# Nanobody design against a reactive intermediate/imine deaminase

The target is a reactive intermediate/imine deaminase from Pseudomonadota, possibly one domain of a larger protein. Its site consists of two helical stretches and the loops beside them, with a mix of charged, polar and hydrophobic side chains. All structures and binding outcomes here come from computation rather than measurement.

Target sequence: MKYKTVNKEKKNTPYSDAVEIGDFIQFSGMLGLGENGLVDGGVEAETHQIFKNLKDGLNYYDLDYSNVVKSLVMLKNMDDFPKFNEIYVSYFNEPLPVRSSFGVTDLAMGGCVEIEFLAHK

Starting nanobody: EVQLVESGGGLVQPGGSLTLSCAASGFAVEDENMAWYRQAPGKKRELVAGIIFIGKTFYMDSVKGRFTISRDNAKNSVYLQMNSLRAEDTAVYYCAAFIDENNDIKVYWGQGTLVTVSS

Predicted structure:
């Protein structure tokens, strides 16, 4: 198993950004964090930022969105689920990743959404 | 400076059509995530449709099959074709851009254009 810090500009955190296990890359849960912390604009902006961050992580392994096989989605407010879904799906082509989605009481940094991705080479 | 200018709103009868335009400056529409929102009196602003930087589009359920978002990169503009309009589509429509500025997604809004669907 190979544990990595994918983005060199990230500070030391109490977790790895990703782990490579055979042909699988398991990413840590991603929040809508930009250069200056959590982006403004609620679940829409945060979701776009998460996919930007995912793109960076996938590119580190020479992968793209089509390599994502599973998503675990955590939403602070399930009222956001319809608009989150439309944005989320627009980043993928068929077949879509398998997915679990659920509401949570809170997320780190006060985020509206967090997504954990699993990719396959 | 980022600017978004909407136009094309007006009064239309139910079942009618309108095309909204959003002229952008300060960035290229083909490089960013663009969306249309609307806000009816006394209601929260709601997402209607979007187009992400790779050209994929999405629509909220209430407008699927009736509305089409598109962009014209040469005119640096985004459009919303609205067909089979209903009274419930009456709202101020806003163009929004979700722009990557130095690894931070920033949201920019236009001033809005009014669409009234009434007999």
């Amino acid at each position: 198993m190979k544990y990595k810090t994918v983005n060199k500009e990230k500070k030391n955190t109490p977790y790895s950004d990703a782990v490579e296990i055979g042909d699988f890359i398991q990413f840590s849960g991603m929040l809508g964090l930009g250069e200056n912390g959590l982006v403004d604009g609620g679940v829409e902006a945060e979701t776009h930022q998460i996919f930007k961050n995912l793109k960076d992580g996938l590119n580190y392994y020479d992968l793209d969105y089509s390599n994502v096989v599973k998503s675990l989605v955590m939403l602070k407010n399930m009222d956001d689920f319809p608009k989150f879904n439309e944005i989320y799906v627009s980043y993928f082509n068929e077949p879509l990743p398998v997915r679990s989605s659920f509401g949570v009481t809170d997320l780190a940094m006060g985020g509206c959404v967090e997504i954990e991705f699993l990719a396959h080479k | 400076e980022v600017q978004l200018v909407e136009s094309g709103g007006g009064l239309v009868q139910p079942g009618g059509s309108l095309t909204l335009s959003c002229a952008a400056s300060g960035f290229a529409v083909e490089d960013e995530n663009m969306a249309w929102y609307r806000q009816a009196p006394g209601k929260k602003r709601e997402l209607v449709a979007g187009i992400i930087f790779i050209g994929k589009t999405f629509y909220m359920d209430s407008v699927k099959g009736r509305f089409t978002i598109s962009r014209d990169n040469a005119k640096n503009s985004v459009y919303l074709q609205m067909n089979s309009l209903r009274a419930e589509d009456t709202a101020v429509y806003y163009c929004a851009a979700f722009i990557d500025e130095n690894n931070d997604i920033k949201v920019y809004w236009g001033q809005g254009t009014l669409v009234t669907v009434s007999s």

Residues are numbered sequentially along each chain, not by an antibody scheme. Every edit is made in the nanobody, the binder. Each design is built on and compared with the best so far, called the reference, which at first is the starting nanobody.

## CDR3 and CDR2 against the helices

Q: What does isoleucine 105 to tryptophan do in CDR3?

A: Computed binding goes down sharply, and the edit is dropped. Binder Ile105 rests against target Ala45 and Gln49, and its backbone hydrogen-bonds to Gln49. The tryptophan design has no reliable pose from which to read new contacts. The bulky indole may simply not fit where the backbone lies so near the helix.

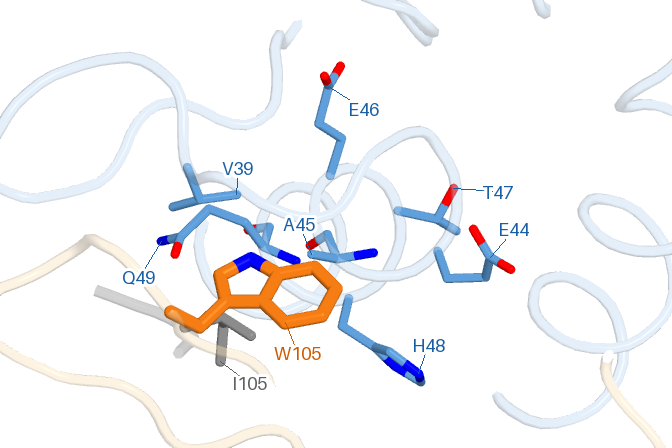
Isoleucine 105 to tryptophan is laid onto the reference pose, with the old side chain gray, the new one orange and target residues, including Ala45, His48 and Gln49, blue. Only one of the repeated predictions is pictured each time, with dashes for its possible hydrogen bonds; the discussion ignores those that don't recur across predictions.

Q: How does phenylalanine 98 to leucine, also in CDR3, fare?

A: This design is predicted to bind far more weakly, so Phe98 stays. Its ring lies against target Glu44, Ala45 and His48, whereas the leucine design cannot be placed with confidence. Leucine is hydrophobic too, which suggests that this patch needs the reach or flat face of a ring.

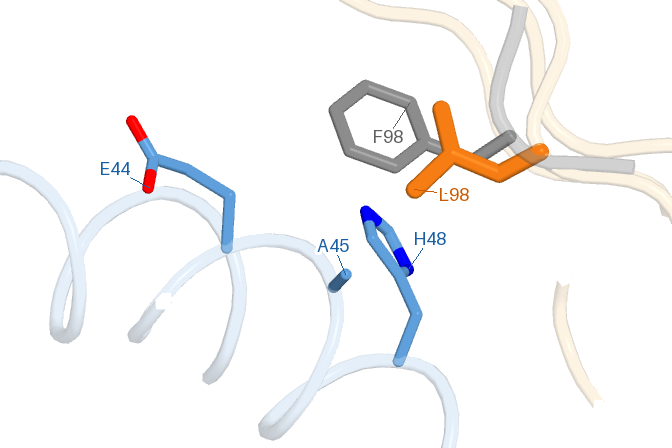
Phenylalanine 98 to leucine is shown with target Glu44, Ala45 and His48.

Q: What follows from phenylalanine 58 to alanine in CDR2?

A: The modelled interaction gets much weaker, and the reference stands. Binder Phe58 spans target Glu86, Ile87 and Ser90, while alanine reaches only Glu86. Binder Asn33 also loses its hydrogen bond to target Tyr91, and binder Met60 loses contact with target Pro82 and Lys83. New packing, by binder Tyr37 against target Glu44 and binder Leu47 against target Lys83 and Glu86, apparently does not compensate.

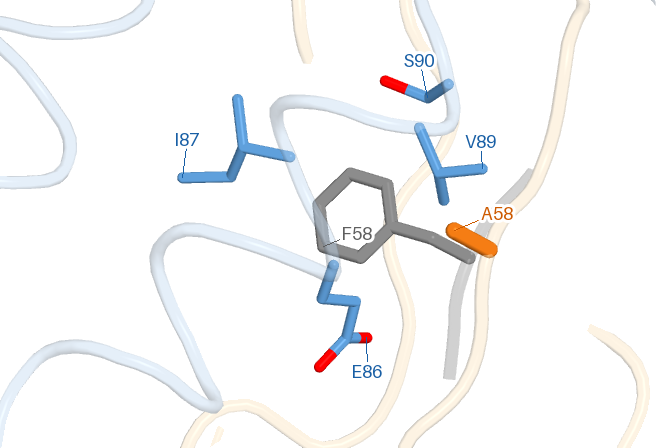
Phenylalanine 58 to alanine appears beside target Glu86, Ile87, Val89 and Ser90.

Q: And phenylalanine 58 to leucine?

A: The edit is computed to be unfavorable, though less so than alanine, and is not kept. Leucine touches target Glu86, Ile87 and Ser90 just as phenylalanine does, so the contacts alone do not explain the loss. A broad ring plausibly covers this surface more closely than a branched chain.

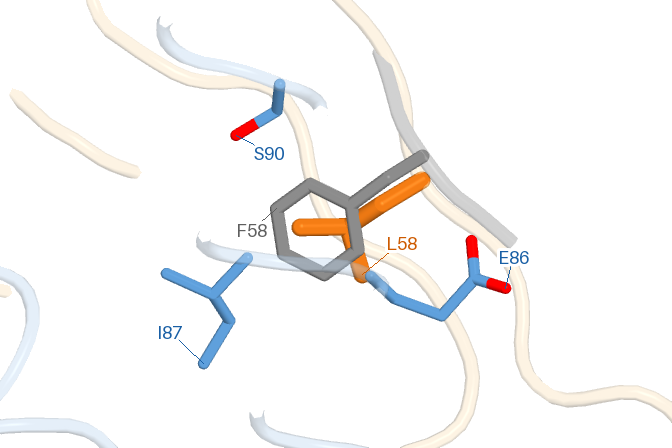
Phenylalanine 58 to leucine is drawn with target Glu86, Ile87 and Ser90.

Q: What happens with tyrosine 59 to arginine in CDR2 plus isoleucine 105 to serine in CDR3?

A: Together they are expected to hurt greatly, and both are discarded. Binder Tyr59 only grazes target Glu86, while Ile105 sits against target Ala45 and Gln49. No dependable pose emerges for the new design. Serine would give up most of isoleucine's nonpolar surface, but that effect cannot be separated from the effect of the added arginine.

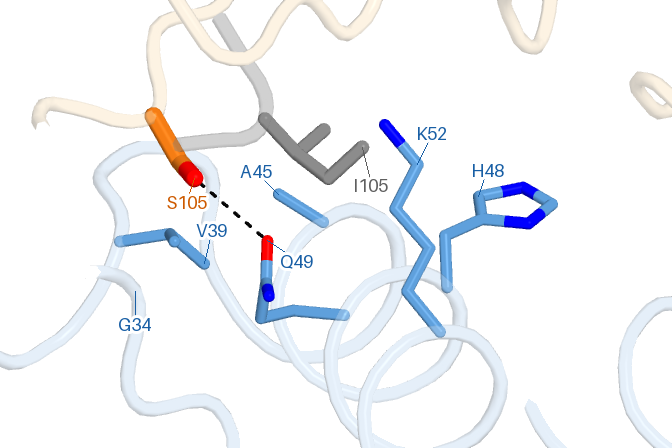
Isoleucine 105 to serine is shown near target Ala45, His48, Gln49 and Lys52.

Q: What about isoleucine 52 to phenylalanine in CDR2 with phenylalanine 98 to threonine in CDR3?

A: Computed binding drops steeply, leaving the reference as it is. Binder Ile52 nestles against target Ser90 and Tyr91, and Phe98 covers target Glu44, Ala45 and His48. The new design's placement is uncertain. Losing the ring at 98 would fit the earlier leucine result there, although crowding at 52 could also contribute.

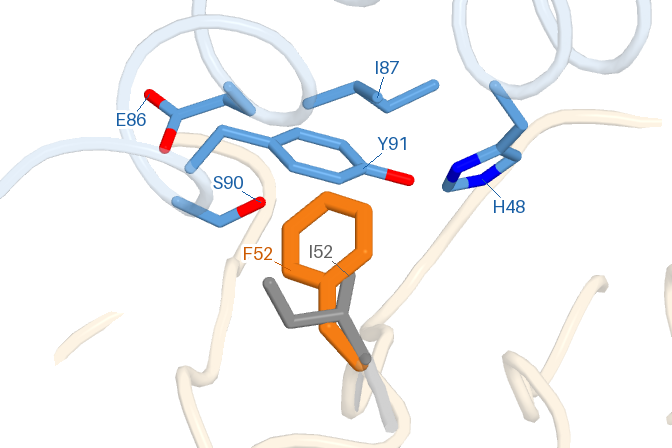
Isoleucine 52 to phenylalanine is laid onto the reference pose beside target His48, Ile87, Ser90 and Tyr91.

## CDR3 where loop meets helix

Q: What is the effect of aspartate 104 to threonine in CDR3?

A: The design is predicted to bind more tightly and becomes the reference. Binder Asp104 lies against target Gly34 and Glu35, with hydrogen bonds to the backbones of Glu35 and Asn36 and to the Asn36 side chain. Threonine keeps only the Gly34 contact and the bond to the Glu35 backbone. Binder Asn103 also loses its backbone hydrogen bond with target Glu35.

Lost contacts do not explain a gain, but charge might. Aspartate is costly to strip of water and here sits beside an acidic target residue, whereas threonine can hydrogen-bond without carrying a charge.

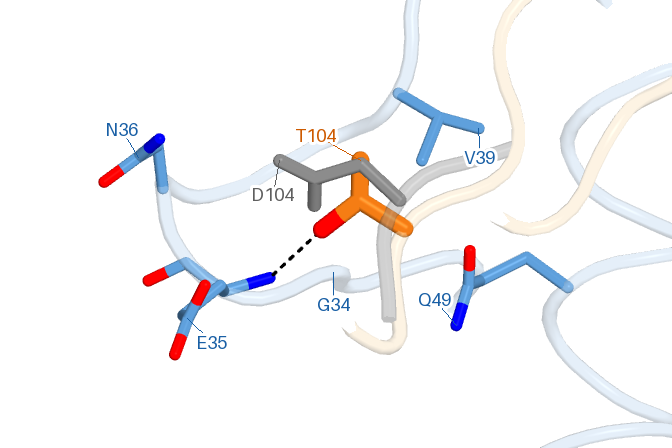
Aspartate 104 to threonine appears with target Gly34, Glu35 and Asn36.

Q: With Thr104 in place, what does isoleucine 105 to tryptophan do?

A: It is computed to be strongly unfavorable, and isoleucine stays. In this reference, binder Ile105 touches target His48 and Gln49 and retains its backbone bond to Gln49. Tryptophan again yields no trustworthy pose. The same outcome in two backgrounds strengthens the inference that the indole fits poorly.

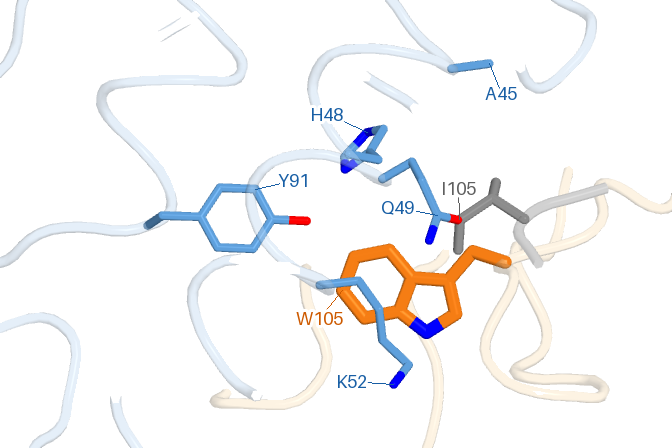
Isoleucine 105 to tryptophan is drawn among target Ala45, His48, Gln49, Lys52 and Tyr91.

## The helical face around target His48 and Ser90

Q: How do asparagine 33 to glutamine in CDR1 and tyrosine 59 to aspartate in CDR2 fare together?

A: The modelled interaction gets far weaker, so neither is kept. Binder Asn33 hydrogen-bonds to target His48 and Tyr91. The longer glutamine still touches His48 but makes neither bond. Binder Asp59 brings a negative charge close to target Glu86, which tyrosine only brushes. Target Lys52 also loses its hydrogen bond and packing with binder Asn103, while gaining contact with binder Ile105. Lost bonds and charge repulsion are both plausible causes.

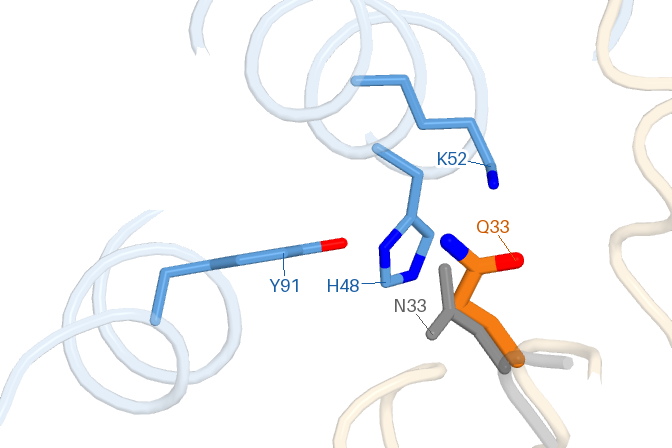
Asparagine 33 to glutamine is shown with target His48, Lys52 and Tyr91.

Q: What comes of phenylalanine 58 to tyrosine in CDR2 plus phenylalanine 98 to tyrosine in CDR3?

A: Computed binding goes up, and both edits enter the reference. The rings keep their partners: target Glu86, Ile87 and Ser90 for binder Tyr58, and target Glu44, Ala45 and His48 for binder Tyr98. No new hydrogen bond appears to account for the gain. Hydroxyl groups may suit these partly polar patches while preserving ring packing, but neither edit can be credited alone.

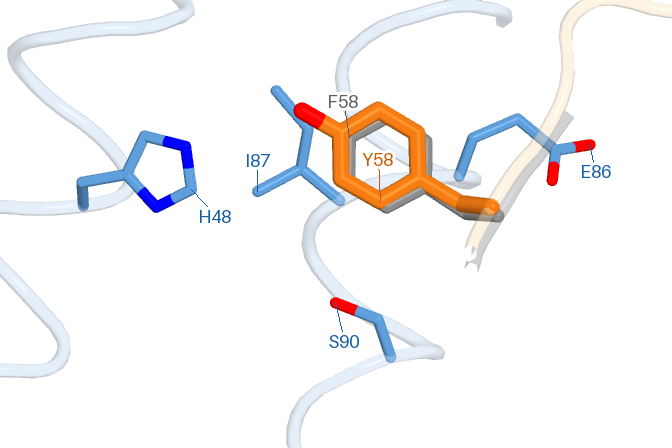
Phenylalanine 58 to tyrosine appears beside target His48, Glu86, Ile87 and Ser90.

Q: What about tyrosine 58 to histidine in CDR2 with threonine 104 to tryptophan in CDR3?

A: This pair is expected to hurt badly and is set aside. Binder Tyr58 covers target Glu86, Ile87 and Ser90, while Thr104 meets the target loop at Gly34 and Glu35. The new pose is too uncertain to interpret. Histidine offers a smaller, more polar ring, and tryptophan could crowd the loop, so either or both may be responsible.

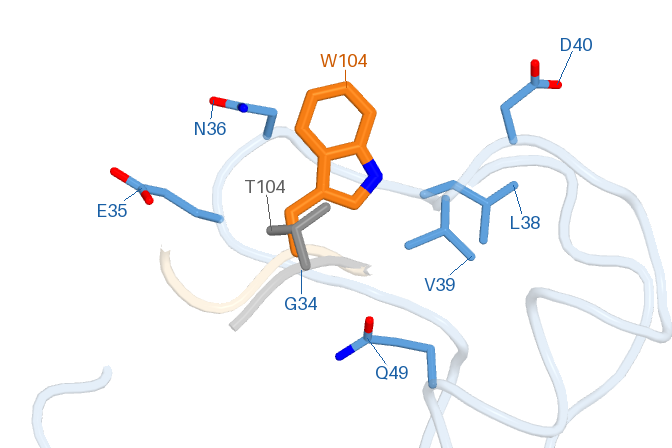
Threonine 104 to tryptophan is drawn near target Gly34, Glu35, Asn36 and Val39.

Q: What happens with asparagine 33 to histidine in CDR1 and isoleucine 52 to tryptophan in CDR2?

A: The design is predicted to bind much more weakly, and the reference is unchanged. Binder Asn33 bonds to target His48 and Tyr91, and binder Ile52 rests on target Ser90 and the same Tyr91. With both enlarged, no convincing complex is predicted. Two added rings may be more than this shared space can hold.

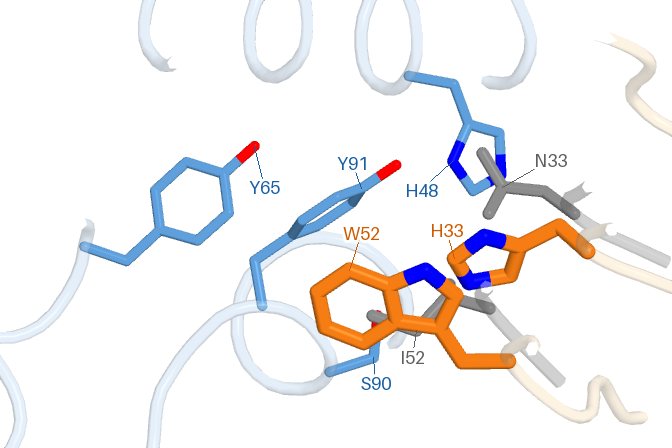
Isoleucine 52 to tryptophan and asparagine 33 to histidine are shown with target His48, Tyr65, Ser90 and Tyr91.

## The CDR3 rim and the central contacts

Q: What do asparagine 102 to glycine and valine 107 to leucine, both in CDR3, do?

A: The modelled interaction gets stronger, making this design the reference. Binder residue 102 only skims target Glu35, before and after. Binder Val107 lightly brushes target Asp40, Gly41 and Ala45, and leucine brushes just the first two. Such marginal contacts leave the gain unexplained. Glycine might ease a turn, or leucine might support the loop's shape, but their effects are not separated.

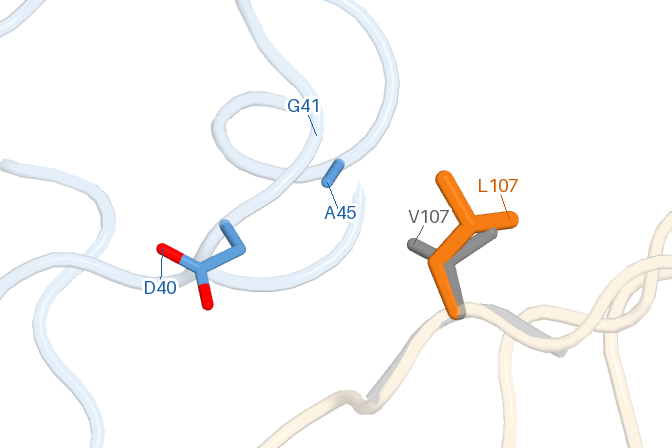
Valine 107 to leucine appears with target Asp40, Gly41 and Ala45.

Q: How does asparagine 33 to tyrosine in CDR1 fare alongside glycine 102 to arginine in CDR3?

A: Computed binding falls a long way, and both edits are dropped. Binder Asn33 links target His48 and Tyr91, whereas Gly102 hardly reaches target Glu35. The edited nanobody has no reliable placement. Tyrosine probably cannot reproduce the small amide's bonding geometry, though arginine could also disturb CDR3.

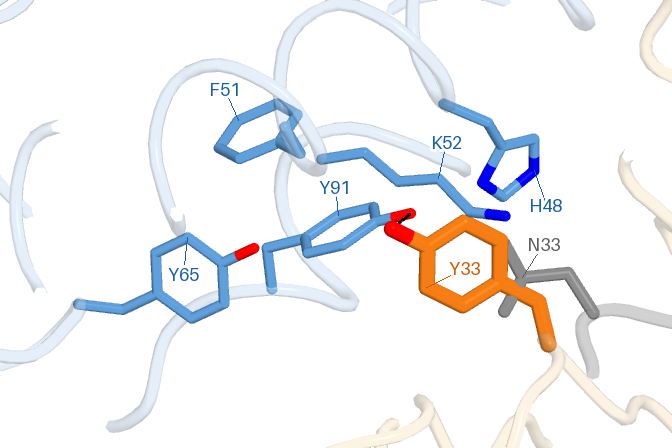
Asparagine 33 to tyrosine is drawn among target His48, Phe51, Lys52, Tyr65 and Tyr91.

Q: What follows from isoleucine 52 to glutamate in CDR2 with aspartate 100 to asparagine in CDR3?

A: The combination is computed to be highly unfavorable and is not carried forward. In the reference, binder Ile52 touches target Ser90 and Tyr91, and binder Asp100 forms a salt bridge with target Lys52. The new contacts cannot be read with confidence. Glutamate would put a charge into a packing position, and asparagine would remove the charge that the salt bridge needs, so either could be costly.

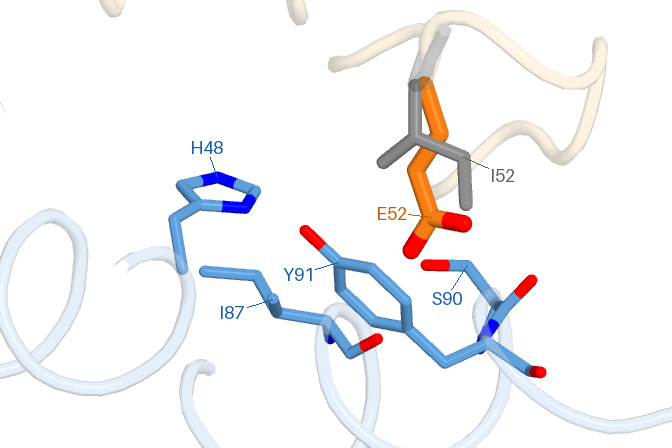
Isoleucine 52 to glutamate is laid onto the reference pose near target His48, Ile87, Ser90 and Tyr91.

Q: What about isoleucine 52 to valine in CDR2 with glycine 102 to asparagine in CDR3?

A: The design is predicted to bind far more weakly, so Ile52 and Gly102 remain. Valine still meets target Ser90 and Tyr91, and residue 102 still only grazes target Glu35. Binder Ile54 gains contact with target Tyr91, while binder Met60 trades target Pro82 for Glu86. These shifts do not explain so large a loss. Looser packing by the shorter valine and the loss of glycine's flexibility are both possible causes.

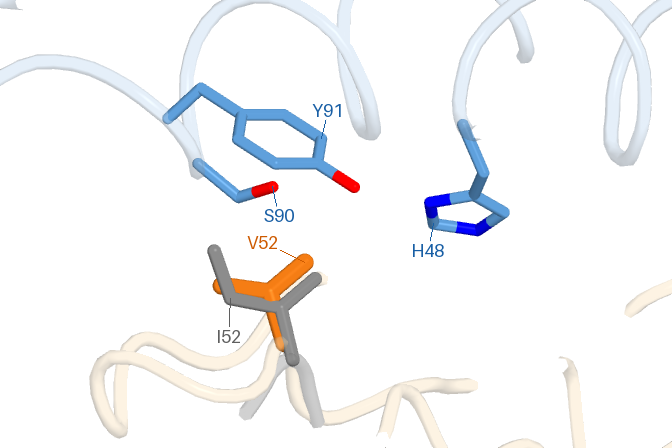
Isoleucine 52 to valine is shown with target His48, Ser90 and Tyr91.

Q: What do tyrosine 58 to phenylalanine in CDR2 and tyrosine 98 to phenylalanine in CDR3 do in this background?

A: Computed binding goes down, and the tyrosines stay. Binder Phe58 keeps target Glu86 and Ile87 but loses Ser90, while Phe98 retains target Glu44, Ala45 and His48. This agrees with the earlier predicted gain from the tyrosine pair, again without showing which hydroxyl matters.

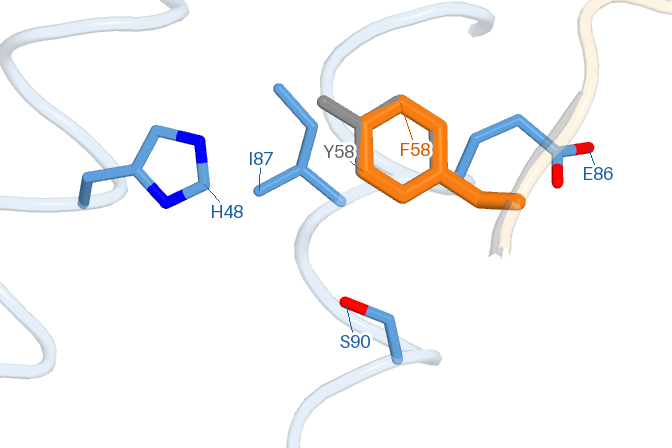
Tyrosine 58 to phenylalanine appears beside target His48, Glu86, Ile87 and Ser90.

## The whole interface

The best design carries phenylalanine 58 to tyrosine, phenylalanine 98 to tyrosine, asparagine 102 to glycine, aspartate 104 to threonine and valine 107 to leucine. It is predicted to bind far more tightly than the starting nanobody, and its interface is modelled with confidence.

Final nanobody: EVQLVESGGGLVQPGGSLTLSCAASGFAVEDENMAWYRQAPGKKRELVAGIIFIGKTYYMDSVKGRFTISRDNAKNSVYLQMNSLRAEDTAVYYCAAYIDEGNTIKLYWGQGTLVTVSS

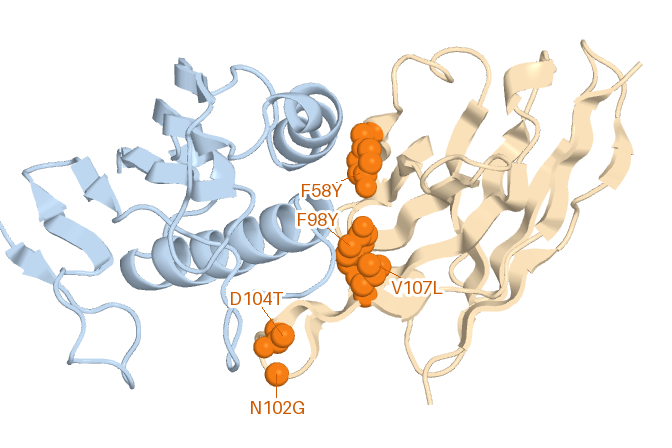
The whole final complex shows the target in pale blue and the binder in pale orange, with side chains that differ from the start as orange spheres.

Against this target, the predictions favor aromatic rings at binder positions 58 and 98, best as a pair of tyrosines among the combinations tried. One covers target Glu86, Ile87 and Ser90, and the other covers target Glu44, Ala45 and His48. They also favor isoleucine at binder position 105, beside target Gln49, and small, neutral threonine at 104, beside target Glu35.

On evidence from paired edits only, they favor keeping binder Asn33 bonded to target His48 and Tyr91, binder Ile52 against target Ser90 and Tyr91, and binder Asp100 opposite target Lys52, with binder Gly102 and Leu107 at the rim.

The predictions argue against tryptophan at binder position 105 and against replacing the rings at 58 or 98 with smaller aliphatic side chains. More tentatively, they disfavor extra bulk at 33, 52 or 104, a shorter or charged side chain at 52, and added negative charge beside the target's glutamates.